Side-chain replacements in a minibinder against a Methanosphaera UPF0305 protein

The binder covers a surface of short helical stretches and loops on UPF0305 protein BZ138_02705, from an unclassified Methanosphaera. The site includes accessible tyrosines, a patch of prolines and leucines, and polar and acidic side chains. The binder is a helical miniprotein of 69 residues. All structures here are computed models, and all binding outcomes are predictions drawn from them rather than measurements.

Target sequence, possibly one domain of the protein: MGMVQVSSNIDLNSLKEILKREADNIYLEELHELSILFNEETRYLPENYKKNYVESVLNNIIIRFKALKNDQKRYTGKLSSKDVQNINVLLAEDEDAKRKHLNLLVVYATYFLKEPIHPLETVLPGPLKIEKKGKYYYCPIKKYHITNDNALCKYCIAKTVEE

Starting binder: MSPIERELDELLKEVVKKEGIDPEKLEEIKRSKNPFLNLFYFIEGVKDPELKRRLRSAYKRYFRYKRRQ

Modelled complex:
Amino acid sequence: MGMVQVSSNIDLNSLKEILKREADNIYLEELHELSILFNEETRYLPENYKKNYVESVLNNIIIRFKALKNDQKRYTGKLSSKDVQNINVLLAEDEDAKRKHLNLLVVYATYFLKEPIHPLETVLPGPLKIEKKGKYYYCPIKKYHITNDNALCKYCIAKTVEE
Amino acid sequence: MSPIERELDELLKEVVKKEGIDPEKLEEIKRSKNPFLNLFYFIEGVKDPELKRRLRSAYKRYFRYKRRQ
């Protein structure tokens, strides 16, 4: 995947076609390799919690990948300059193909699906769950990433649970 | 070391001893790229229900304290 750079005035439907073109270069087997990233993230969880979490997030990723490839919806609205800036950071050239694939799907979830990176059905460790209250999503894990500069949580629409 | 940090540290050492956990695992967590998340995950794996409850409470106060710095 070469460098992807999005202009400040790109319309959402043009952006979607860019994402779909990039997705056409991804094999399903490459998405399963994301388990490496998720297993590392959770290496200090008990094995049963880790297994349930990793399987859940991989399944969600595969569902979103297929949804992107088959997306024929017409989107309205505008991207702010901050949105465009964040998208360009996420789509930037990266030597790690796993990170590039994940970032592509984060752009789709955030700016098209309008869903948190971890959707409502995600199996989080222990008693944790993503909740929707009215029109807002709340993520109980986001607060624990305050020292992790590599976290994707800053691109997630879910709000932090302060408790 | 603050009282909050000392309380949490003492509970963590008690769990390591009681459950036969490698003490180096706590040092690995402290040095990791995301020690807050990794410590939370470690606490969720504690088997003794009373120690787990005490750890959750202490960790919550510790996390609140560290966020305000």

At the start, the binder's second helix lies against target Tyr44, its third spans target Tyr44, Pro125 and Tyr144, and its fourth meets target Tyr144, Glu162 and Glu163. Every replacement is in the binder, and each variant is compared with the parent sequence, the best design up to that point.

The first variant combines Ser32→Leu, at a loop position with no steady target contact, and Phe40→Ser, where a ring on the third helix rests against target Leu128 and Tyr144. Modeling suggests that the binder loses a great deal of affinity. No reliable bound arrangement emerges. Serine is probably too small and polar to cover the nonpolar surface under the ring, although the loop replacement may also contribute.

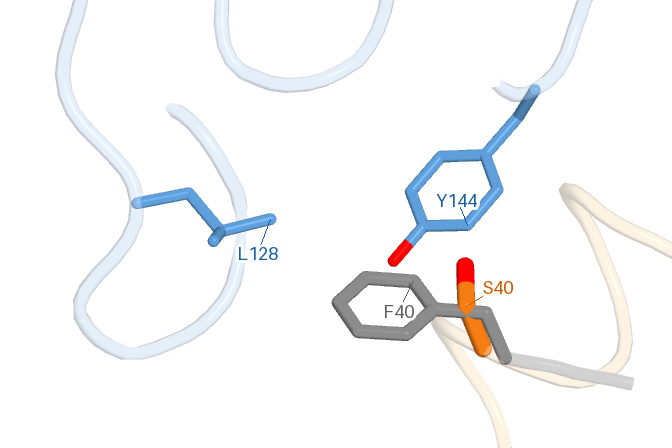
Phe40→Ser near target Leu128 and Tyr144, with the old side chain in gray, the new one in orange and target residues in blue. Only one of the repeated predictions is pictured each time, with dashes for its possible hydrogen bonds; a bond that most other predictions lack is treated as absent in the text.

Glu28→Ser replaces a second-helix residue that hydrogen-bonds to target Tyr44, and Lys33→Leu replaces a loop residue that grazes target Thr147, Asn148 and Asn150. The predicted complex is likely looser than with the parent sequence. The binder's placement is uncertain, but serine may be too short to reach the tyrosine.

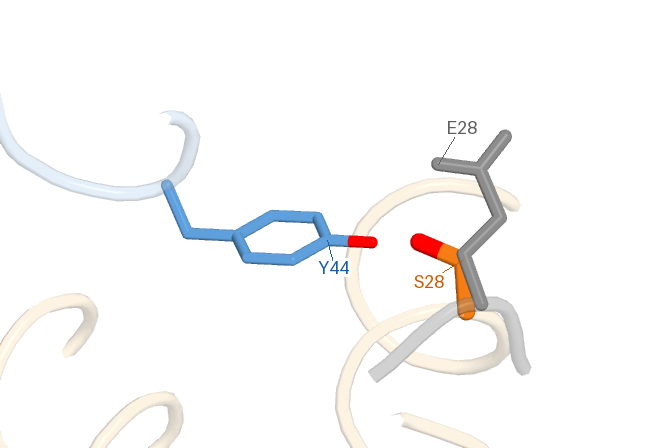
Glu28→Ser beside target Tyr44.

The next variant carries Asn34→Glu and Leu37→Lys. In the binder's loop, Asn34 hydrogen-bonds to target His145 and the backbone of target Tyr144, and touches target Asn148. Binder Leu37, on the third helix, leans on that same tyrosine. The predicted effect on binding is positive. Glu34 now hydrogen-bonds to target His145 and Asn148, while Lys37 lies along target Tyr144 and His145 and donates a hydrogen bond to the backbone of target Glu41. Lysine's long stem may preserve the nonpolar contact while its tip adds a polar one, though either replacement could account for the gain. Both enter the parent sequence.

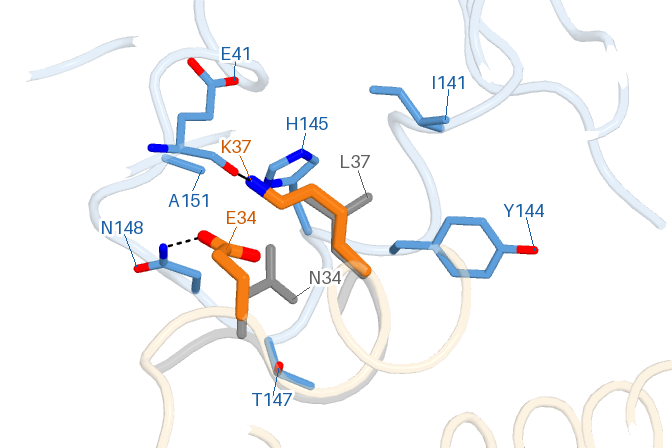
Asn34→Glu and Leu37→Lys among target Glu41, Tyr144, His145 and Asn148.

On the third helix, Phe40→Glu changes the residue against target Leu128 and Tyr144, and Glu44→Lys reverses the charge beside target Pro125. The modeled interface is plausibly much less stable, and the parent sequence stays. The model finds no dependable pose. A carboxylate would be costly to shield from water against leucine and tyrosine, which may explain part of the loss.

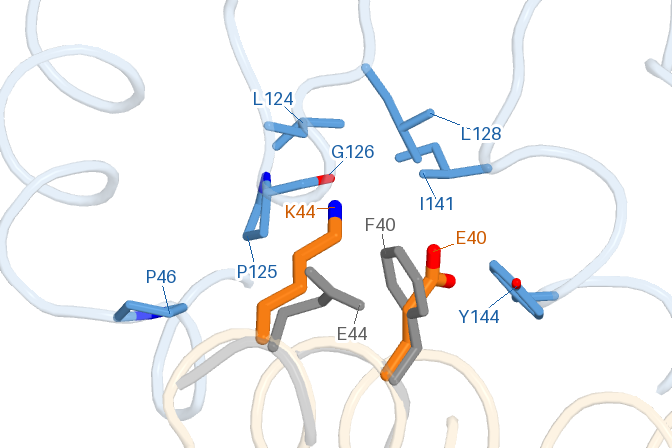
Phe40→Glu and Glu44→Lys laid onto the parent's pose, near target Pro125, Leu128 and Tyr144.

Tyr41→Asp and Glu44→Tyr exchange the aromatic and acidic character of two third-helix positions. Binder Tyr41 touches target Tyr44, Leu45 and Pro125, and binder Glu44 touches the same proline. Modeling suggests a large loss of affinity, so neither is kept. With no trustworthy pose to inspect, one inference is that a ring a turn farther along cannot stand in for the ring at position 41.

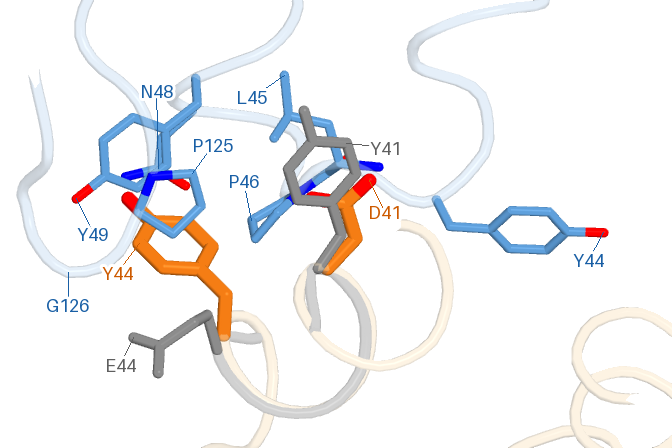
Tyr41→Asp and Glu44→Tyr superimposed on the parent's pose, with target Tyr44, Leu45, Tyr49 and Pro125.

Phe42→Val shrinks a third-helix residue that only brushes target Tyr44, and Glu44→Asp shortens the one against target Pro125. The complex is predicted to be far looser than with the parent sequence. Its geometry is unresolved, and the modest original contacts do not explain so large a loss. Both new residues are poorer helix formers, which could matter.

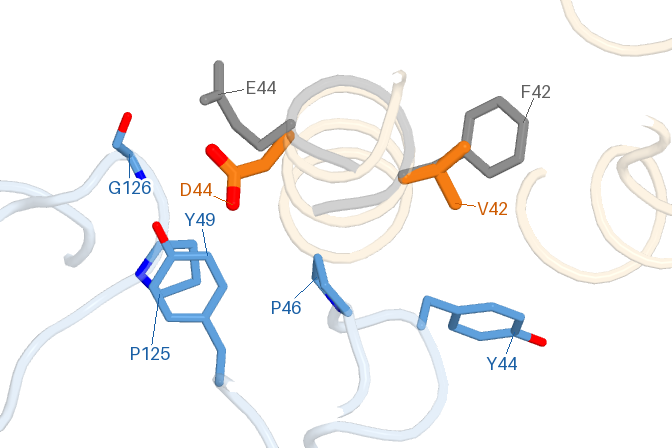
Phe42→Val and Glu44→Asp near target Tyr44, Pro46 and Pro125.

Lys25→Val alters a second-helix contact with target Tyr44. It comes with Lys37→His, at the residue that spans target Tyr144 and His145 and bonds to the backbone of target Glu41. The computed effect on binding is strongly negative, and the pair is dropped. The binder cannot be placed with confidence. Both new side chains may lack the reach and flexibility of lysine.

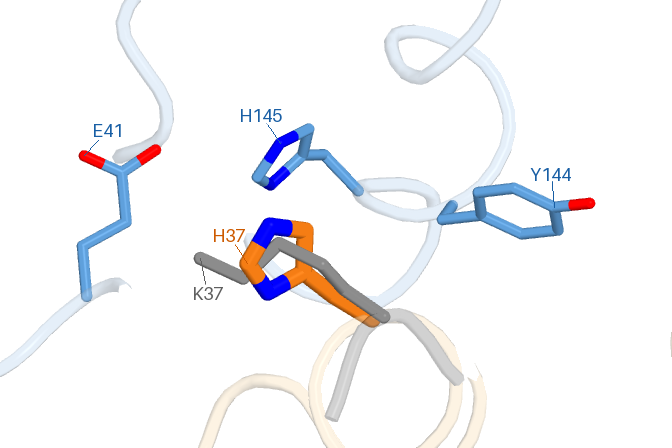
Lys37→His with target Glu41, Tyr144 and His145.

Asn38→Gln lengthens a third-helix residue touching target Tyr44, while Tyr59→Leu removes a fourth-helix ring touching target Tyr144. In the model, the interface is plausibly far less stable, so the parent sequence stands. No convincing complex forms. Lost aromatic contact or a poor fit of glutamine could be responsible.

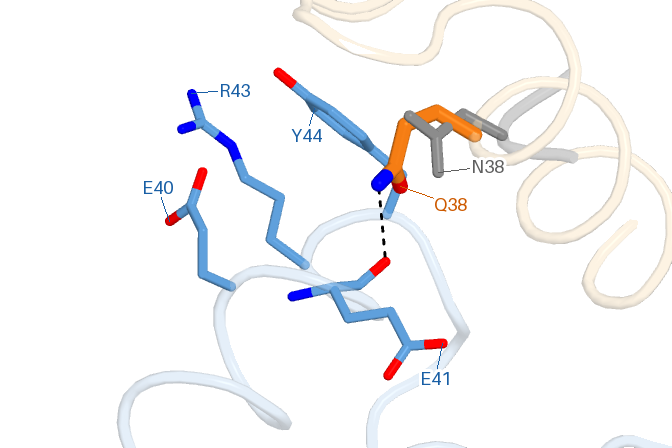
Asn38→Gln near target Glu40, Glu41, Arg43 and Tyr44.

Asn38→His and Glu44→Leu change the third-helix residues resting on target Tyr44 and Pro125, respectively. Modeling suggests that the binder gains affinity. His38 keeps the tyrosine contact, and Leu44 meets target Pro46, Pro125 and Gly126, although binder Lys37 loses its hydrogen bond to the backbone of target Glu41. Leucine probably suits this proline-rich patch better than a carboxylate does, but its share cannot be separated from that of histidine. Both replacements are carried forward.

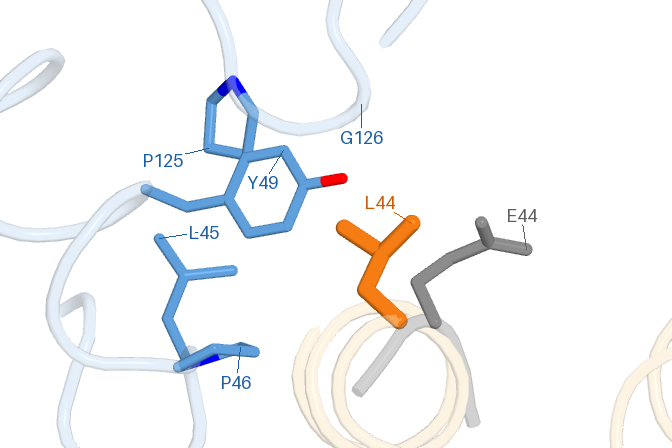
Glu44→Leu among target Leu45, Pro46, Tyr49, Pro125 and Gly126.

Glu28→Arg and Ile29→Lys put positive charges on the second helix, where the glutamate hydrogen-bonds to target Tyr44 and the isoleucine sits against it. The modeled complex is likely much looser than with the parent sequence. No pose is well supported. The pair may disturb both tyrosine contacts, and nearby target Arg43 could repel the new charges.

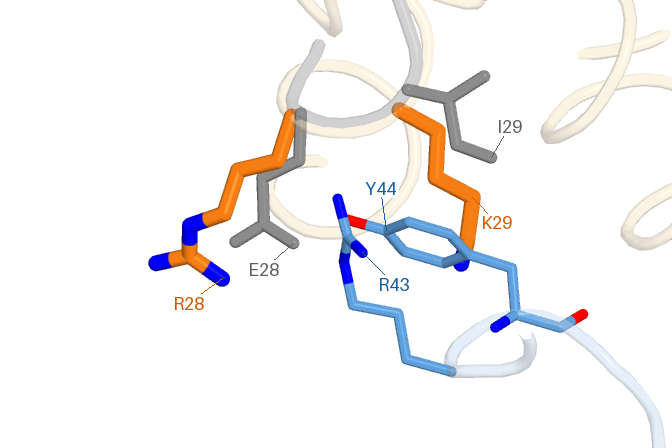
Glu28→Arg and Ile29→Lys laid onto the parent's pose beside target Arg43 and Tyr44.

Lys37→Leu restores the starting residue, and Phe40→Leu accompanies it. In the parent sequence, Lys37 forms a salt bridge with target Glu41 and touches target Tyr144 and His145, while Phe40 meets target Leu128 and Tyr144. The predicted effect on binding is positive. Both leucines settle against target Tyr144. Binder Leu44 shifts from target Pro46 and Gly126 to Tyr49 and Pro127, binder Glu34 gains packing with target His145, and binder Tyr41 loses touch with target Tyr44. The leucines may let the helix seat more comfortably, though neither is tested alone. This variant becomes the parent sequence.

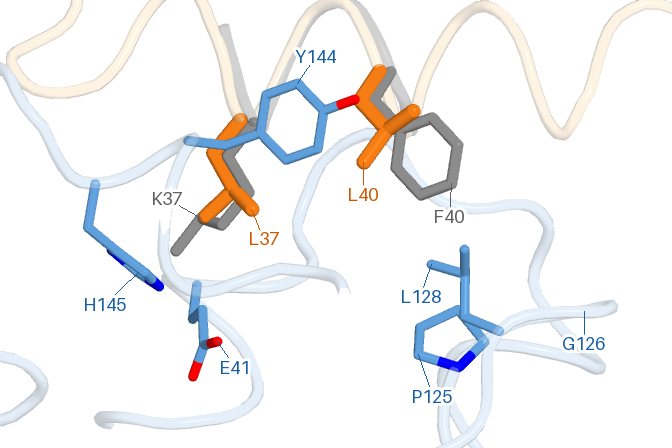
Lys37→Leu and Phe40→Leu with target Glu41, Leu128, Tyr144 and His145.

Ile29→Gln places a polar group at a contact with target Tyr44, and Leu44→Phe enlarges the residue against target Tyr49, Pro125 and Pro127. The computed interface is plausibly much less stable, and neither is retained. The model gives no firm placement. A rigid ring may crowd the proline patch, or glutamine may cover target Tyr44 poorly.

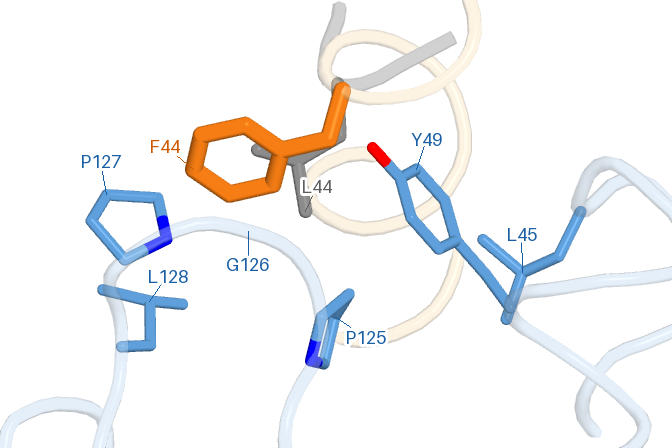
Leu44→Phe near target Tyr49, Pro125, Pro127 and Leu128.

Ile29→Val trims the same neighbor of target Tyr44, and Phe63→Arg replaces a fourth-helix ring lying across target Lys143, Tyr144 and Ile146. Modeling suggests that affinity falls sharply, leaving the parent sequence in place. Val29 still touches its tyrosine, whereas Arg63 loses target Ile146 and brings a positive charge close to target Lys143. Binder His38 gains a hydrogen bond to the backbone of target Glu41, but binder Lys33, Glu34 and Leu44 give up interactions with target Thr147, His145 and Pro127, respectively. Repulsion and lost nonpolar contact at position 63 are a likely explanation, though valine may contribute.

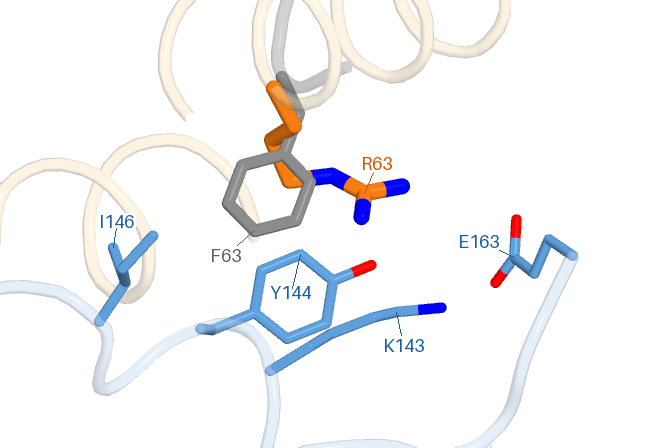
Phe63→Arg with target Lys143, Tyr144, Ile146 and Glu163.

Phe36→Tyr adds a hydroxyl to a third-helix ring touching target Tyr144, Ile146 and Thr147, and Tyr41→Asn removes the ring against target Thr42, Leu45 and Pro125. The complex is expected to be far looser than with the parent sequence. It has no reliable geometry. As with aspartate earlier, a small polar residue at position 41 may leave nonpolar surface uncovered, and the added hydroxyl may also fit badly.

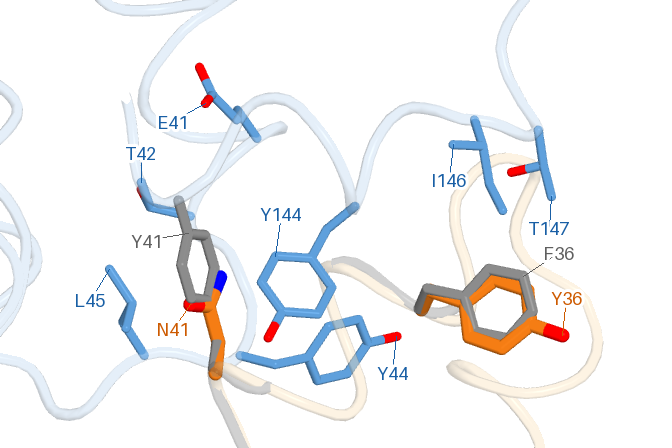
Phe36→Tyr and Tyr41→Asn superimposed on the parent's pose, near target Thr42, Leu45, Tyr144 and Ile146.

Lys33→Gln changes a loop residue whose backbone hydrogen-bonds to target Thr147, and Pro35→Thr changes one at the start of the third helix that just skims that threonine. The predicted effect on binding is strongly negative, and both are discarded. The pose is uncertain, and the original contacts offer little explanation. Proline may help shape the turn into the helix.

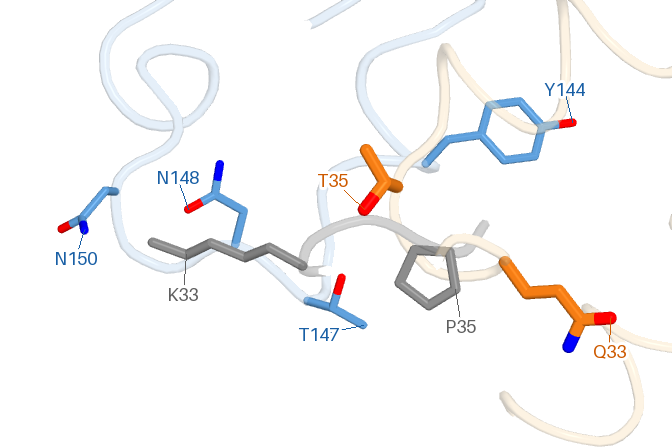
Lys33→Gln and Pro35→Thr laid onto the parent's pose, with target Thr147, Asn148 and Asn150.

Leu40→Met alters a contact with target Tyr144, and Phe42→Gly removes a side chain that scarcely reaches target Tyr44. The modeled interface is plausibly far less stable, so the parent sequence is unchanged. No credible pose results. Glycine may weaken the third helix, and this second loss involving Phe42 hints that the ring supports the binder's own fold, although neither variant isolates it.

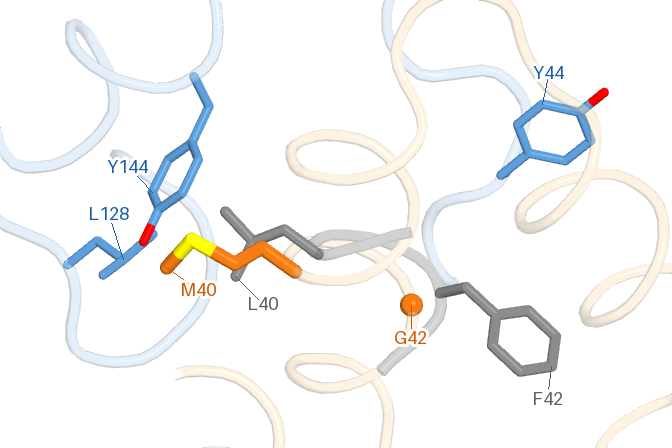
Leu40→Met and Phe42→Gly near target Tyr44, Leu128 and Tyr144.

Phe36→Glu replaces the ring against target Tyr144, Ile146 and Thr147, and Leu44→Met changes the residue against target Tyr49, Pro125 and Pro127. Modeling suggests that the binder loses much of its affinity, and the pair is not kept. Glu36 retains only target Tyr144, while Met44 touches target Pro46, Tyr49, Pro125 and Leu128. Binder Phe63 also loses target Ile146, and binder Glu28 loses its salt bridge with target Arg43. Since methionine still covers its patch, uncovering target Ile146 seems the likelier cause.

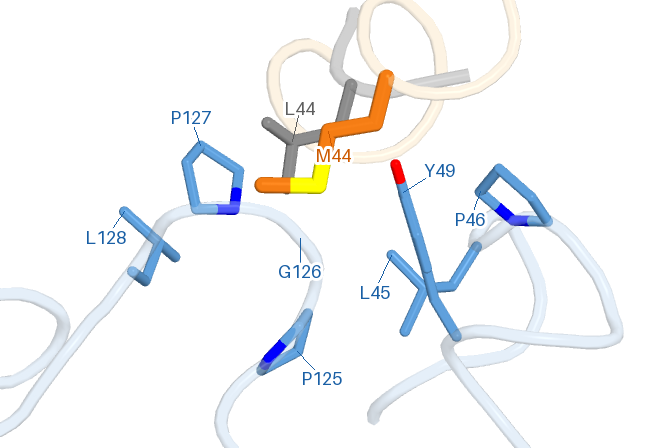
Leu44→Met among target Pro46, Tyr49, Pro125, Pro127 and Leu128.

The best design overall is the variant that introduces Lys37→Leu and Phe40→Leu. It differs from the start by Asn34→Glu, Asn38→His, Phe40→Leu and Glu44→Leu, with position 37 back at leucine. It is predicted to bind far better than the starting binder, and its interface is modeled with confidence.

Final binder: MSPIERELDELLKEVVKKEGIDPEKLEEIKRSKEPFLHLLYFILGVKDPELKRRLRSAYKRYFRYKRRQ

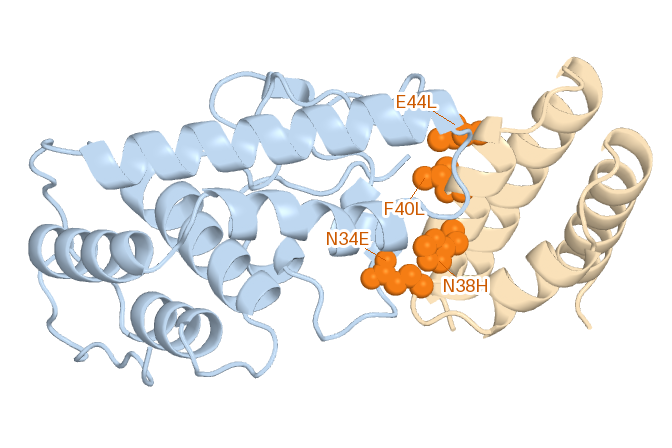
The whole final complex, with the target in pale blue, the binder in pale orange and the side chains that differ from the start as orange spheres.

The predictions favor a binder that surrounds target Tyr144 with nonpolar side chains: leucines at binder positions 37 and 40, and aromatic rings at 36, 59 and 63, with Phe36 and Phe63 also covering target Ile146. Around target Pro125, they favor tyrosine at binder position 41 and leucine at 44. Target Tyr44 is held by binder Lys25, Glu28, Ile29 and His38. Polar contacts complete the interface, with binder Glu34 hydrogen-bonding to target His145 and Asn148, and binder Glu28, Lys60 and Arg67 pairing with target Arg43, Glu163 and Glu162, respectively.

The predictions disfavor charged or small polar residues at binder positions 36, 40 and 41, and positive charges near target Arg43 or Lys143. They also argue for keeping binder Pro35 and Phe42, despite their slight contact with the target. Because every replacement comes with a partner, these preferences are better supported as combinations than as rules for single positions.